Single-residue variants of a 92-residue minibinder against a cystatin domain-containing protein from Colocasia esculenta

The surface covered by the binder is a mixed patch of the target, in which the end of a helix, a short loop and the edge of a strand lie beside a second loop and strand. It offers small and apolar side chains for packing, several positively charged groups, and exposed backbone that can accept or donate hydrogen bonds. The target is a cystatin domain-containing protein from Colocasia esculenta, and the sequence used may be one domain of it. Cystatins are best known as inhibitors of cysteine proteases. All structures and binding outcomes described here came from computation; none was measured in an experiment.

Target sequence: MRNQDGQGECDDYPITTQKTTSRMSLSDDERDVDSYTRTDDVSDTRIDEVAKFAVAAYNRQTGKALVFIRVVRSEHQVLPRGVNYKLVVEAATPAGVTNVYKAVVHEEERKLTFVSFVPVL
Starting binder sequence: QKFKFRFRRYGFTDEQVENMFEAFEEAYREIYGSLDGLTEEQIREVFEPMGFSEEQMEAFFDFYLDNYGPDGDETFSFDEFREAFLDFFLNQ

Co-folded model of the target and the binder:
Amino acid sequence: MRNQDGQGECDDYPITTQKTTSRMSLSDDERDVDSYTRTDDVSDTRIDEVAKFAVAAYNRQTGKALVFIRVVRSEHQVLPRGVNYKLVVEAATPAGVTNVYKAVVHEEERKLTFVSFVPVL
Amino acid sequence: QKFKFRFRRYGFTDEQVENMFEAFEEAYREIYGSLDGLTEEQIREVFEPMGFSEEQMEAFFDFYLDNYGPDGDETFSFDEFREAFLDFFLNQ
């Protein structure tokens, strides 16, 4: 659990050195000839936008109210007709239960299309 | 006298709480067609599948009645409901 409970440090957290920085988890080397590669050349802001889109689409589709927390890992696959993103996303229920999900989103002509969003149990 | 109930344990940001409300608003509108005259029963029906806990729902409606008025006997004003939702989840 890396989530320090410096969440809502309302007063002082004088000695808590908890890191609230969202860190990129793209440390995996990639000689991967498979269909996906890391998204090192895509901005963190864009990756967050794609992840937020996936969460919002999942909520709309299922009637849930998951809250996007952060992207744990991101990869993409360049296709003749666009780009597929494969993301590992951390999201919480309104009750504060945080889980990890695998999301796939397609981008074509700057339009995002929801493909899948499933929990990683 | 009533305690102001706070849910600081979740640590949601303003943006996150606003996004939760937008998800609720969209789901409610999809099911009921408008936001005019929300009822507690309809609100609960939308909340439950969204992943709010039963304890959260009870706490929210207690908070609403204590702070936004007892006139919600049959319907809620959308503006008051939105304000109460944001107040409740941000002032935890």
């Amino acid at each position: 659990m890396r989530n320090q409970d410096g969440q809502g440090e309302c007063d002082d957290y004088p000695i808590t050195t908890q890191k609230t920085t969202s860190r990129m988890s793209l440390s995996d080397d990639e000689r991967d000839v498979d269909s996906y590669t890391r998204t090192d050349d895509v901005s963190d802001t864009r990756i967050d936008e794609v992840a937020k889109f996936a969460v919002a689409a999942y909520n709309r589709q299922t009637g849930k109210a998951l809250v996007f927390i952060r992207v744990v890992r991101s990869e993409h696959q360049v296709l003749p007709r666009g780009v597929n993103y494969k993301l590992v996303v951390e999201a919480a229920t309104p009750a504060g239960v945080t889980n990890v999900y695998k999301a796939v989103v397609h981008e074509e002509e700057r339009k995002l299309t929801f493909v899948s969003f499933v929990p990683v149990l | 006298q009533k305690f102001k109930f706070r849910f600081r344990r979740y640590g949601f940001t303003d943006e996150q709480v606003e996004n939760m409300f937008e998800a609720f608003e969209e789901a409610y509108r999809e099911i009921y067609g408008s936001l005019d005259g929300l009822t507690e029963e309809q609100i609960r029906e939308v909340f439950e599948p969204m992943g709010f806990s039963e304890e959260q729902m009870e706490a929210f409606f207690d908070f609403y009645l204590d702070n936004y008025g007892p006139d919600g006997d049959e319907t809620f004003s959308f503006d008051e409901f939105r304000e109460a939702f944001l107040d409740f989840f941000l002032n935890q």

On the target, the patch comprised Lys52, Asn59 and Arg60 in helices, Val67, Phe68, Ile69, Thr93 and Gly96 in strands, and Gly63 to Leu66, Pro94 and Ala95 in loops. In the starting model, the binder's first helix supplied Glu15, Gln16, Met20, Ala23 and Glu26, and a loop around Pro49 to Phe52 lay against target residues Lys64, Ala65 and Pro94. Binder residues Tyr10, Phe12 and Gln56 completed the contact. Each variant below was compared with the reference, meaning the best design up to that point; a variant predicted to be better became the new reference.

The first mutation was Ala23Val. Binder Ala23, on the first helix, packed against target Ala65. Judged against the reference, the Ala23Val variant's predicted hold on the target was looser, and the reference was retained. The model did not place the new side chain reliably, so its contacts cannot be described. Valine is bulkier than alanine and may have been too large for this close approach.

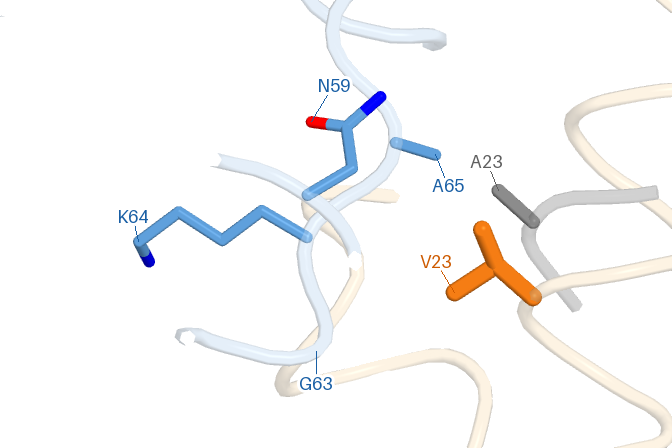
Close-up of binder mutation Ala23Val, with the old side chain in gray, the new one in orange and target residues Asn59, Gly63, Lys64 and Ala65 in blue. These views use one predicted model apiece and draw its polar contacts as dashes; a bond that most other predictions lack is treated as absent in the text.

Ala23Gly altered the same helical position, where the alanine methyl group met target Ala65. Against the target, the Ala23Gly form was predicted to perform far worse than the reference, which stayed in place. Again no dependable placement was obtained. Glycine has no side chain with which to pack on Ala65, which probably contributed.

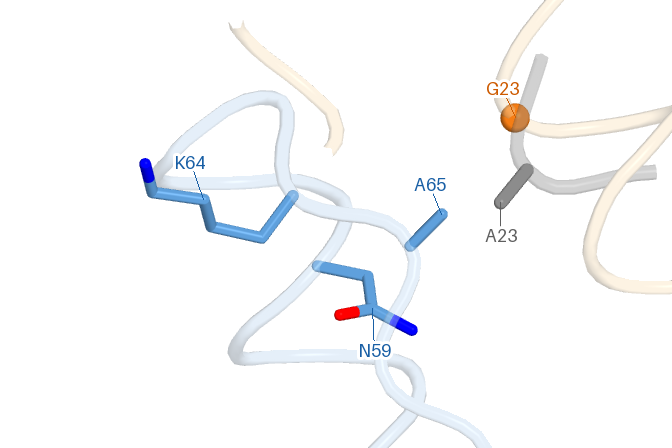
Close-up of binder mutation Ala23Gly, with target residues Asn59, Lys64 and Ala65.

In Glu15Ile, the residue replaced was a first-helix glutamate that formed a salt bridge with target Lys52. Glu15Ile yielded a binder that, compared to the reference, was predicted to grip the target far less firmly, and it was not carried forward. The modelled interface was too uncertain to assign contacts to Ile15. An uncharged isoleucine cannot pair with the lysine, a likely source of the loss.

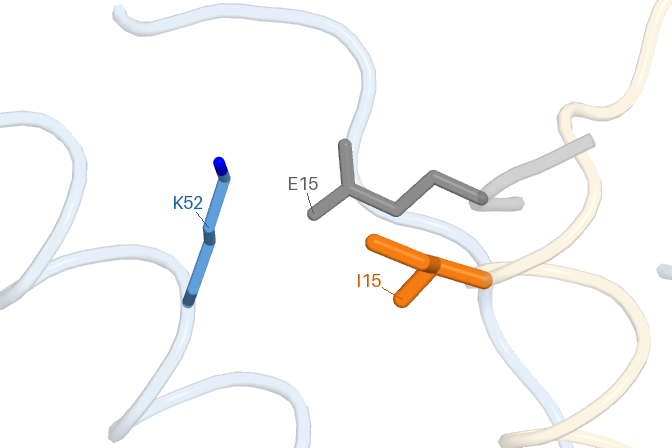
Close-up of binder mutation Glu15Ile, with target residue Lys52.

Gly51Glu changed a loop glycine that made only glancing contact with target Thr93, Pro94 and Ala95. By the model's reckoning, the Gly51Glu variant was a far weaker binder than the reference, which was kept. The position of Glu51 could not be trusted, and the contacts do not explain the result.

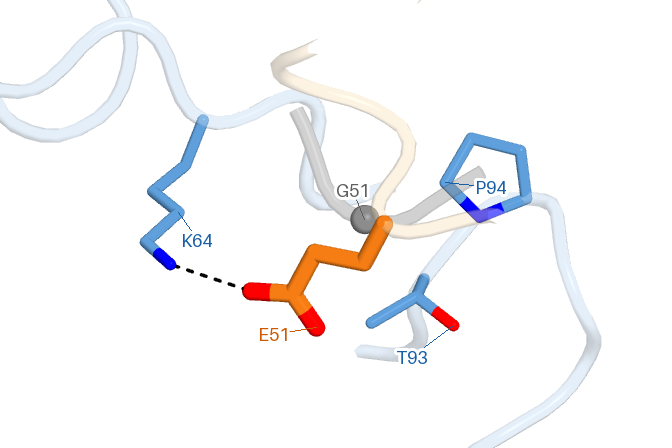
Close-up of binder mutation Gly51Glu, with target residues Lys64, Thr93 and Pro94.

Glu15Met returned to the salt bridge between binder Glu15 and target Lys52. Judged against the reference, the Glu15Met variant's predicted hold on the target was looser, so the reference did not change. Contacts for Met15 could not be read with confidence. Methionine is flexible and fairly long but carries no charge, so loss of the pairing with Lys52 is again the probable reason.

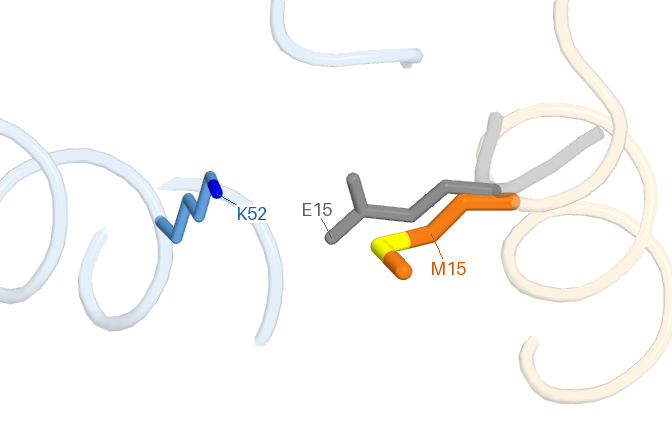
Close-up of binder mutation Glu15Met, with target residue Lys52.

Glu15Ala shortened the same side chain to a methyl group, at the position that had paired with Lys52 of the target. Against the target, the Glu15Ala form was predicted to perform far worse than the reference and was set aside. No reliable arrangement emerged for Ala15. Alanine offers neither the charge nor the reach of glutamate, which is consistent with the loss.

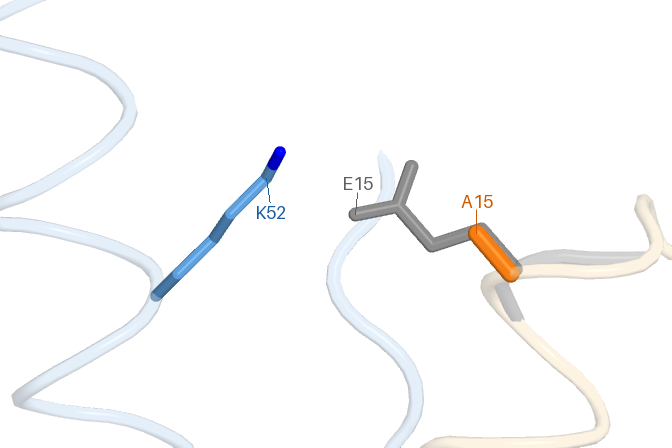
Close-up of binder mutation Glu15Ala, with target residue Lys52.

Pro49Lys lay in the binder loop, where the backbone of Pro49 hydrogen-bonded to target Lys64. Pro49Lys yielded a binder that, compared to the reference, was predicted to grip the target far less firmly; the reference was unchanged. The new contacts were not resolved with confidence. A second positive charge close to Lys64 may have been repelled.

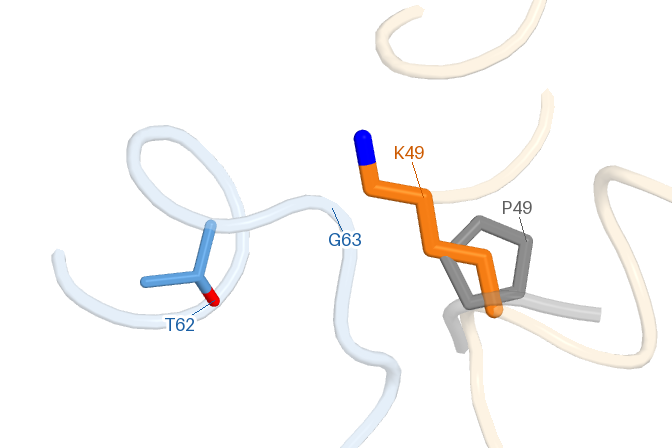
Close-up of binder mutation Pro49Lys, with target residues Thr62 and Gly63.

Gln56Tyr replaced a residue on the third helix whose side chain hydrogen-bonded to the backbone of target Pro94 and which also packed on Ala95. By the model's reckoning, the Gln56Tyr variant was a far weaker binder than the reference, which remained in use. Where Tyr56 would sit was left unclear. Its large aromatic ring may not have fitted the space used by glutamine.

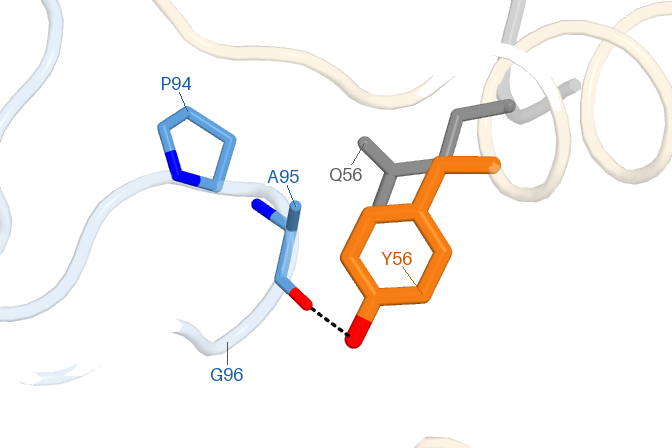
Close-up of binder mutation Gln56Tyr, with target residues Pro94, Ala95 and Gly96.

Gln56Glu addressed the same contacts with Pro94 and Ala95 through a side chain of nearly equal size. Judged against the reference, the Gln56Glu variant's predicted hold on the target was far looser, and the mutation was not kept. The modelled contacts were again unreliable. Since size barely changed, the switch from a neutral amide to a negative charge is the likelier cause.

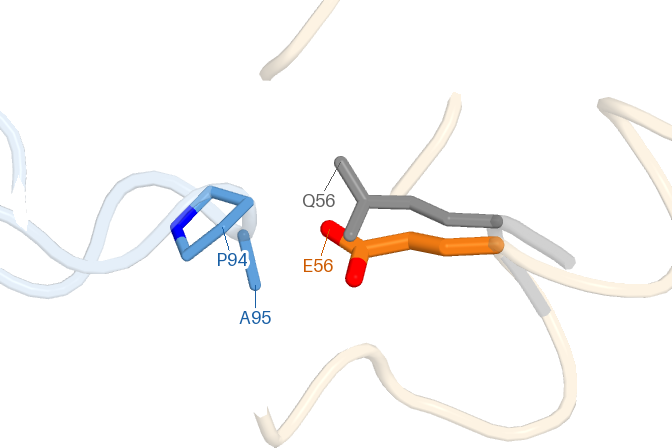
Close-up of binder mutation Gln56Glu, with the variant laid onto the earlier design's pose and target residues Pro94 and Ala95 shown.

Ser53Ala removed the hydroxyl group of a loop serine that lightly brushed target Ala95. Against the target, the Ser53Ala form was predicted to perform better than the reference and became the new reference. Ala53 made the same slight contact with Ala95, so the contacts do not account for the gain. Having a less polar side chain beside Ala95 may have helped, but this is tentative.

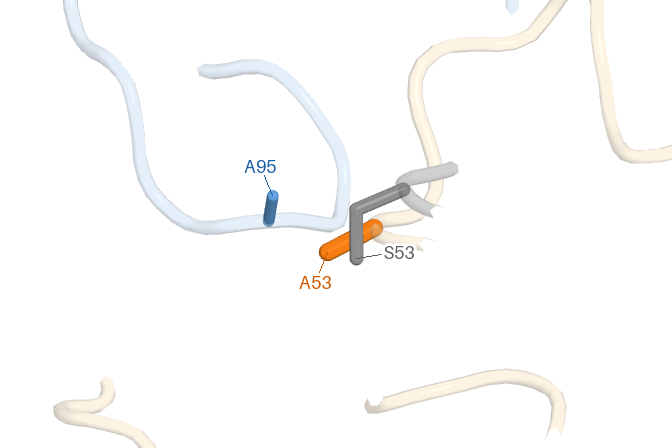
Close-up of binder mutation Ser53Ala, with target residue Ala95.

Asn19Gln was made in the Ser53Ala background. Asn19, on the first helix, had no lasting contact with the target. Asn19Gln yielded a binder that, compared to the reference, was predicted to grip the target more firmly, and it was carried forward. The Gln19 side chain hydrogen-bonded to the backbone of target Phe68, and elsewhere the backbones of binder Gly51 and target Ala95 became hydrogen-bonded. Glutamine keeps the amide of asparagine on a longer side chain, which probably allowed it to reach Phe68.

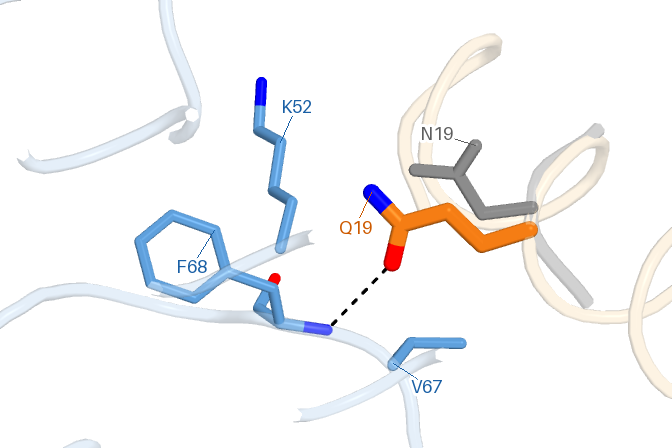
Close-up of binder mutation Asn19Gln, with the old binder laid onto the new pose and target residues Lys52, Val67 and Phe68 shown.

Glu15Leu again replaced the glutamate that paired with target Lys52, now in the updated reference. By the model's reckoning, the Glu15Leu variant was a weaker binder than the reference, which was retained. Leu15 made no lasting contact with the target. Like the other uncharged residues modelled here, leucine could not replace the salt bridge.

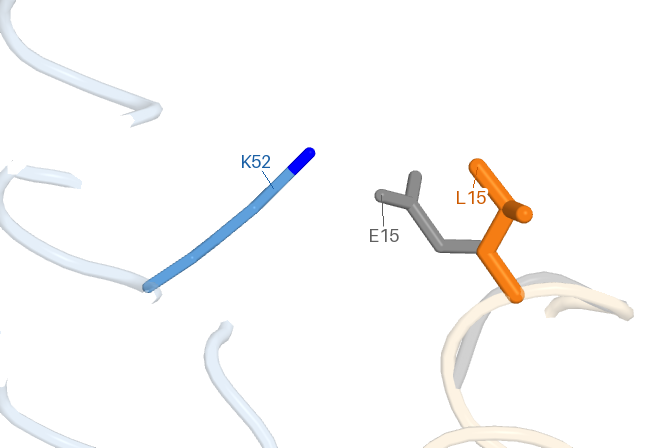
Close-up of binder mutation Glu15Leu, with target residue Lys52.

Gly51Glu was then examined in the background carrying Ser53Ala and Asn19Gln, where the Gly51 backbone hydrogen-bonded with that of target Ala95. Judged against the reference, the Gly51Glu variant's predicted hold on the target was firmer, and it became the new reference. Glu51 formed a salt bridge with Lys64, packed on Thr93 and kept the backbone bond to Ala95. Binder Met50 also came to pack on Gly63, while the Pro49 backbone bond to Lys64 was lost. Attraction between opposite charges at Glu51 and Lys64 is a plausible reason for the gain. The same mutation had been predicted to be far worse in the starting design; its effect therefore depended on background, though which earlier change mattered was not isolated.

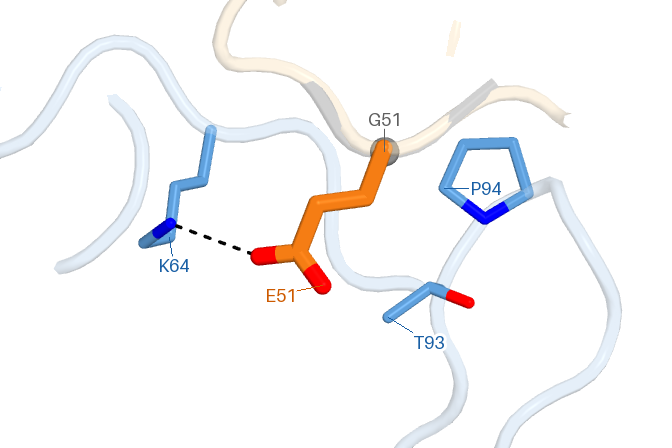
Close-up of binder mutation Gly51Glu in the updated background, with target residues Lys64, Thr93 and Pro94.

Ala27Leu enlarged a first-helix residue that had no lasting contact with the target. Against the target, the Ala27Leu form was predicted to perform far worse than the reference and was discarded. The model offered no trustworthy position for Leu27. The added bulk may have disturbed the nearby interface, but the contacts cannot confirm this.

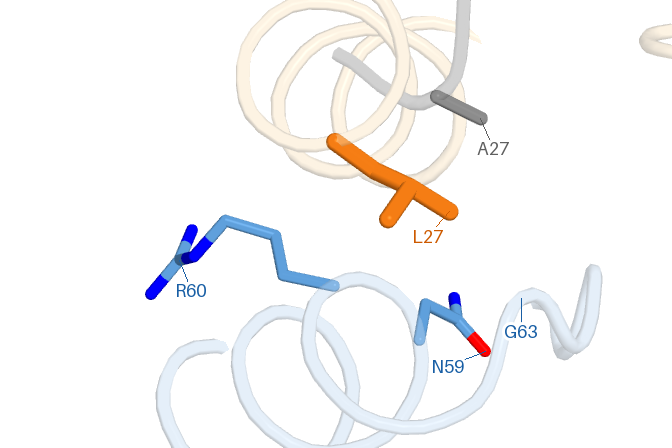
Close-up of binder mutation Ala27Leu, with target residues Asn59, Arg60 and Gly63.

Glu51Phe replaced the loop glutamate that paired with Lys64, packed on Thr93 and shared a backbone hydrogen bond with Ala95, all on the target. Glu51Phe yielded a binder that, compared to the reference, was predicted to grip the target far less firmly, so Glu51 was retained. Contacts for Phe51 remained undetermined. Phenylalanine has no charge to offer Lys64, which probably counted against it.

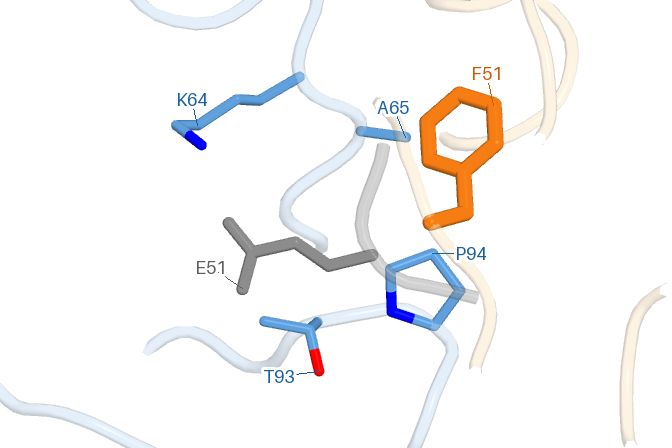
Close-up of binder mutation Glu51Phe, with the variant laid onto the earlier design's pose and target residues Lys64, Ala65, Thr93 and Pro94 shown.

Pro49Lys was also modelled in the current reference, in which Pro49 only grazed target Gly63 and Lys64. By the model's reckoning, the Pro49Lys variant was a far weaker binder than the reference, which stood. Lys49 touched the same two residues just as lightly. Around it, Glu51 gained packing on Lys64 but lost its packing on Thr93 and its backbone bond to Ala95, and Met50 no longer packed on Gly63. Repulsion between Lys49 and the target's Lys64 may have unsettled the loop.

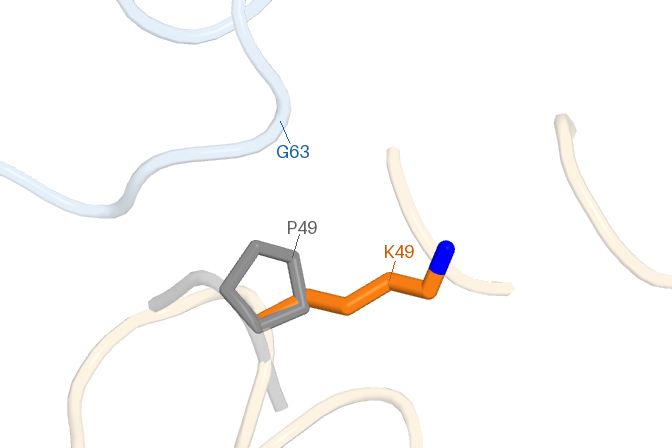
Close-up of binder mutation Pro49Lys in the updated background, with target residue Gly63.

Pro49Asn placed a neutral polar residue at the same point, beside target Gly63 and Lys64. Judged against the reference, the Pro49Asn variant's predicted hold on the target was looser, and proline was kept. The Asn49 backbone hydrogen-bonded to Lys64, but the Glu51 backbone bond to Ala95 and the packing of binder Ala23 on Asn59 were lost. The new bond apparently did not make up for these losses.

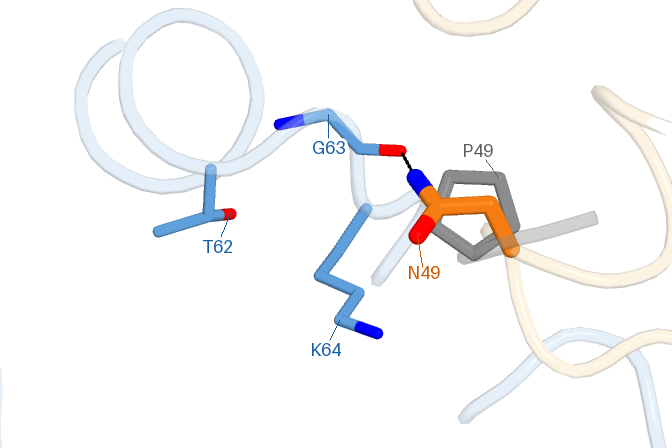
Close-up of binder mutation Pro49Asn, with target residues Thr62, Gly63 and Lys64.

Gln16Asn shortened a first-helix side chain that packed on target Val67 and hydrogen-bonded to the backbone of Phe68. Against the target, the Gln16Asn form was predicted to perform far worse than the reference, which was left unaltered. Asn16 could not be placed dependably. Asparagine has the same amide group but a shorter reach, which may have cost the bond to Phe68.

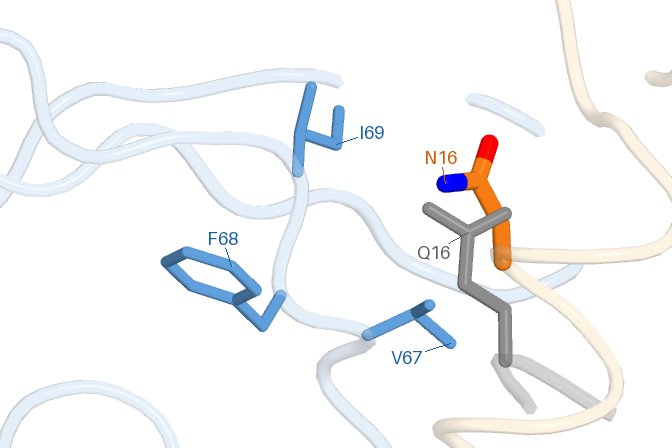
Close-up of binder mutation Gln16Asn, with target residues Val67, Phe68 and Ile69.

The best design overall was therefore the Asn19Gln/Gly51Glu/Ser53Ala form, predicted to bind far better than the starting design.

Final binder sequence: QKFKFRFRRYGFTDEQVEQMFEAFEEAYREIYGSLDGLTEEQIREVFEPMEFAEEQMEAFFDFYLDNYGPDGDETFSFDEFREAFLDFFLNQ

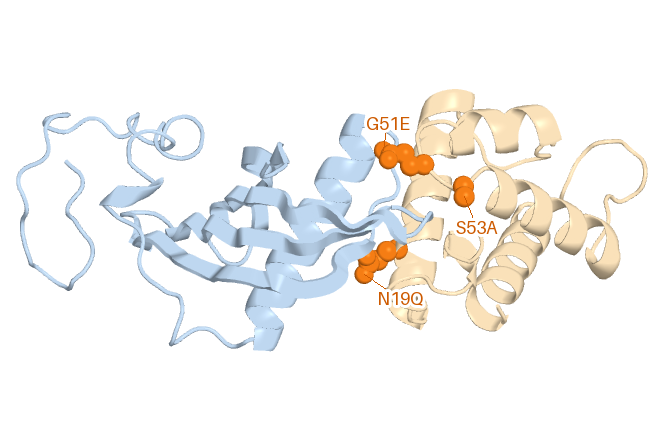
The whole final complex, with the target in pale blue, the binder in pale orange and the side chains that differ from the starting design as orange spheres.

Taken together, the predictions favor a binder that matches this target's charges and reaches its exposed backbone. Position 15 should carry a glutamate for Lys52, since isoleucine, methionine, alanine and leucine were all predicted to be worse. Glutamate at position 51 suits Lys64 in the final background, but not in the starting one, and phenylalanine there is disfavored. Glutamines at positions 16 and 19 both hydrogen-bond to the backbone of Phe68, and asparagine was the poorer choice at each. Gln56 serves Pro94 in the same way, and neither tyrosine nor glutamate replaced it.

Where the surfaces meet closely, size matters: alanine at position 23 was favored over both glycine and valine, and leucine at position 27 should be avoided. Proline is preferred at position 49, where lysine, which adds positive charge near Lys64, was especially poor. Alanine at position 53 was favored for reasons the contacts leave open. In the final model, binder Phe12, Met20, Met50 and Phe52 supply apolar packing against Val67, Pro94 and the Gly63 to Ala65 loop, and Glu26 pairs with Arg60. Those five positions were not varied, so their importance is inferred from the modelled contacts alone.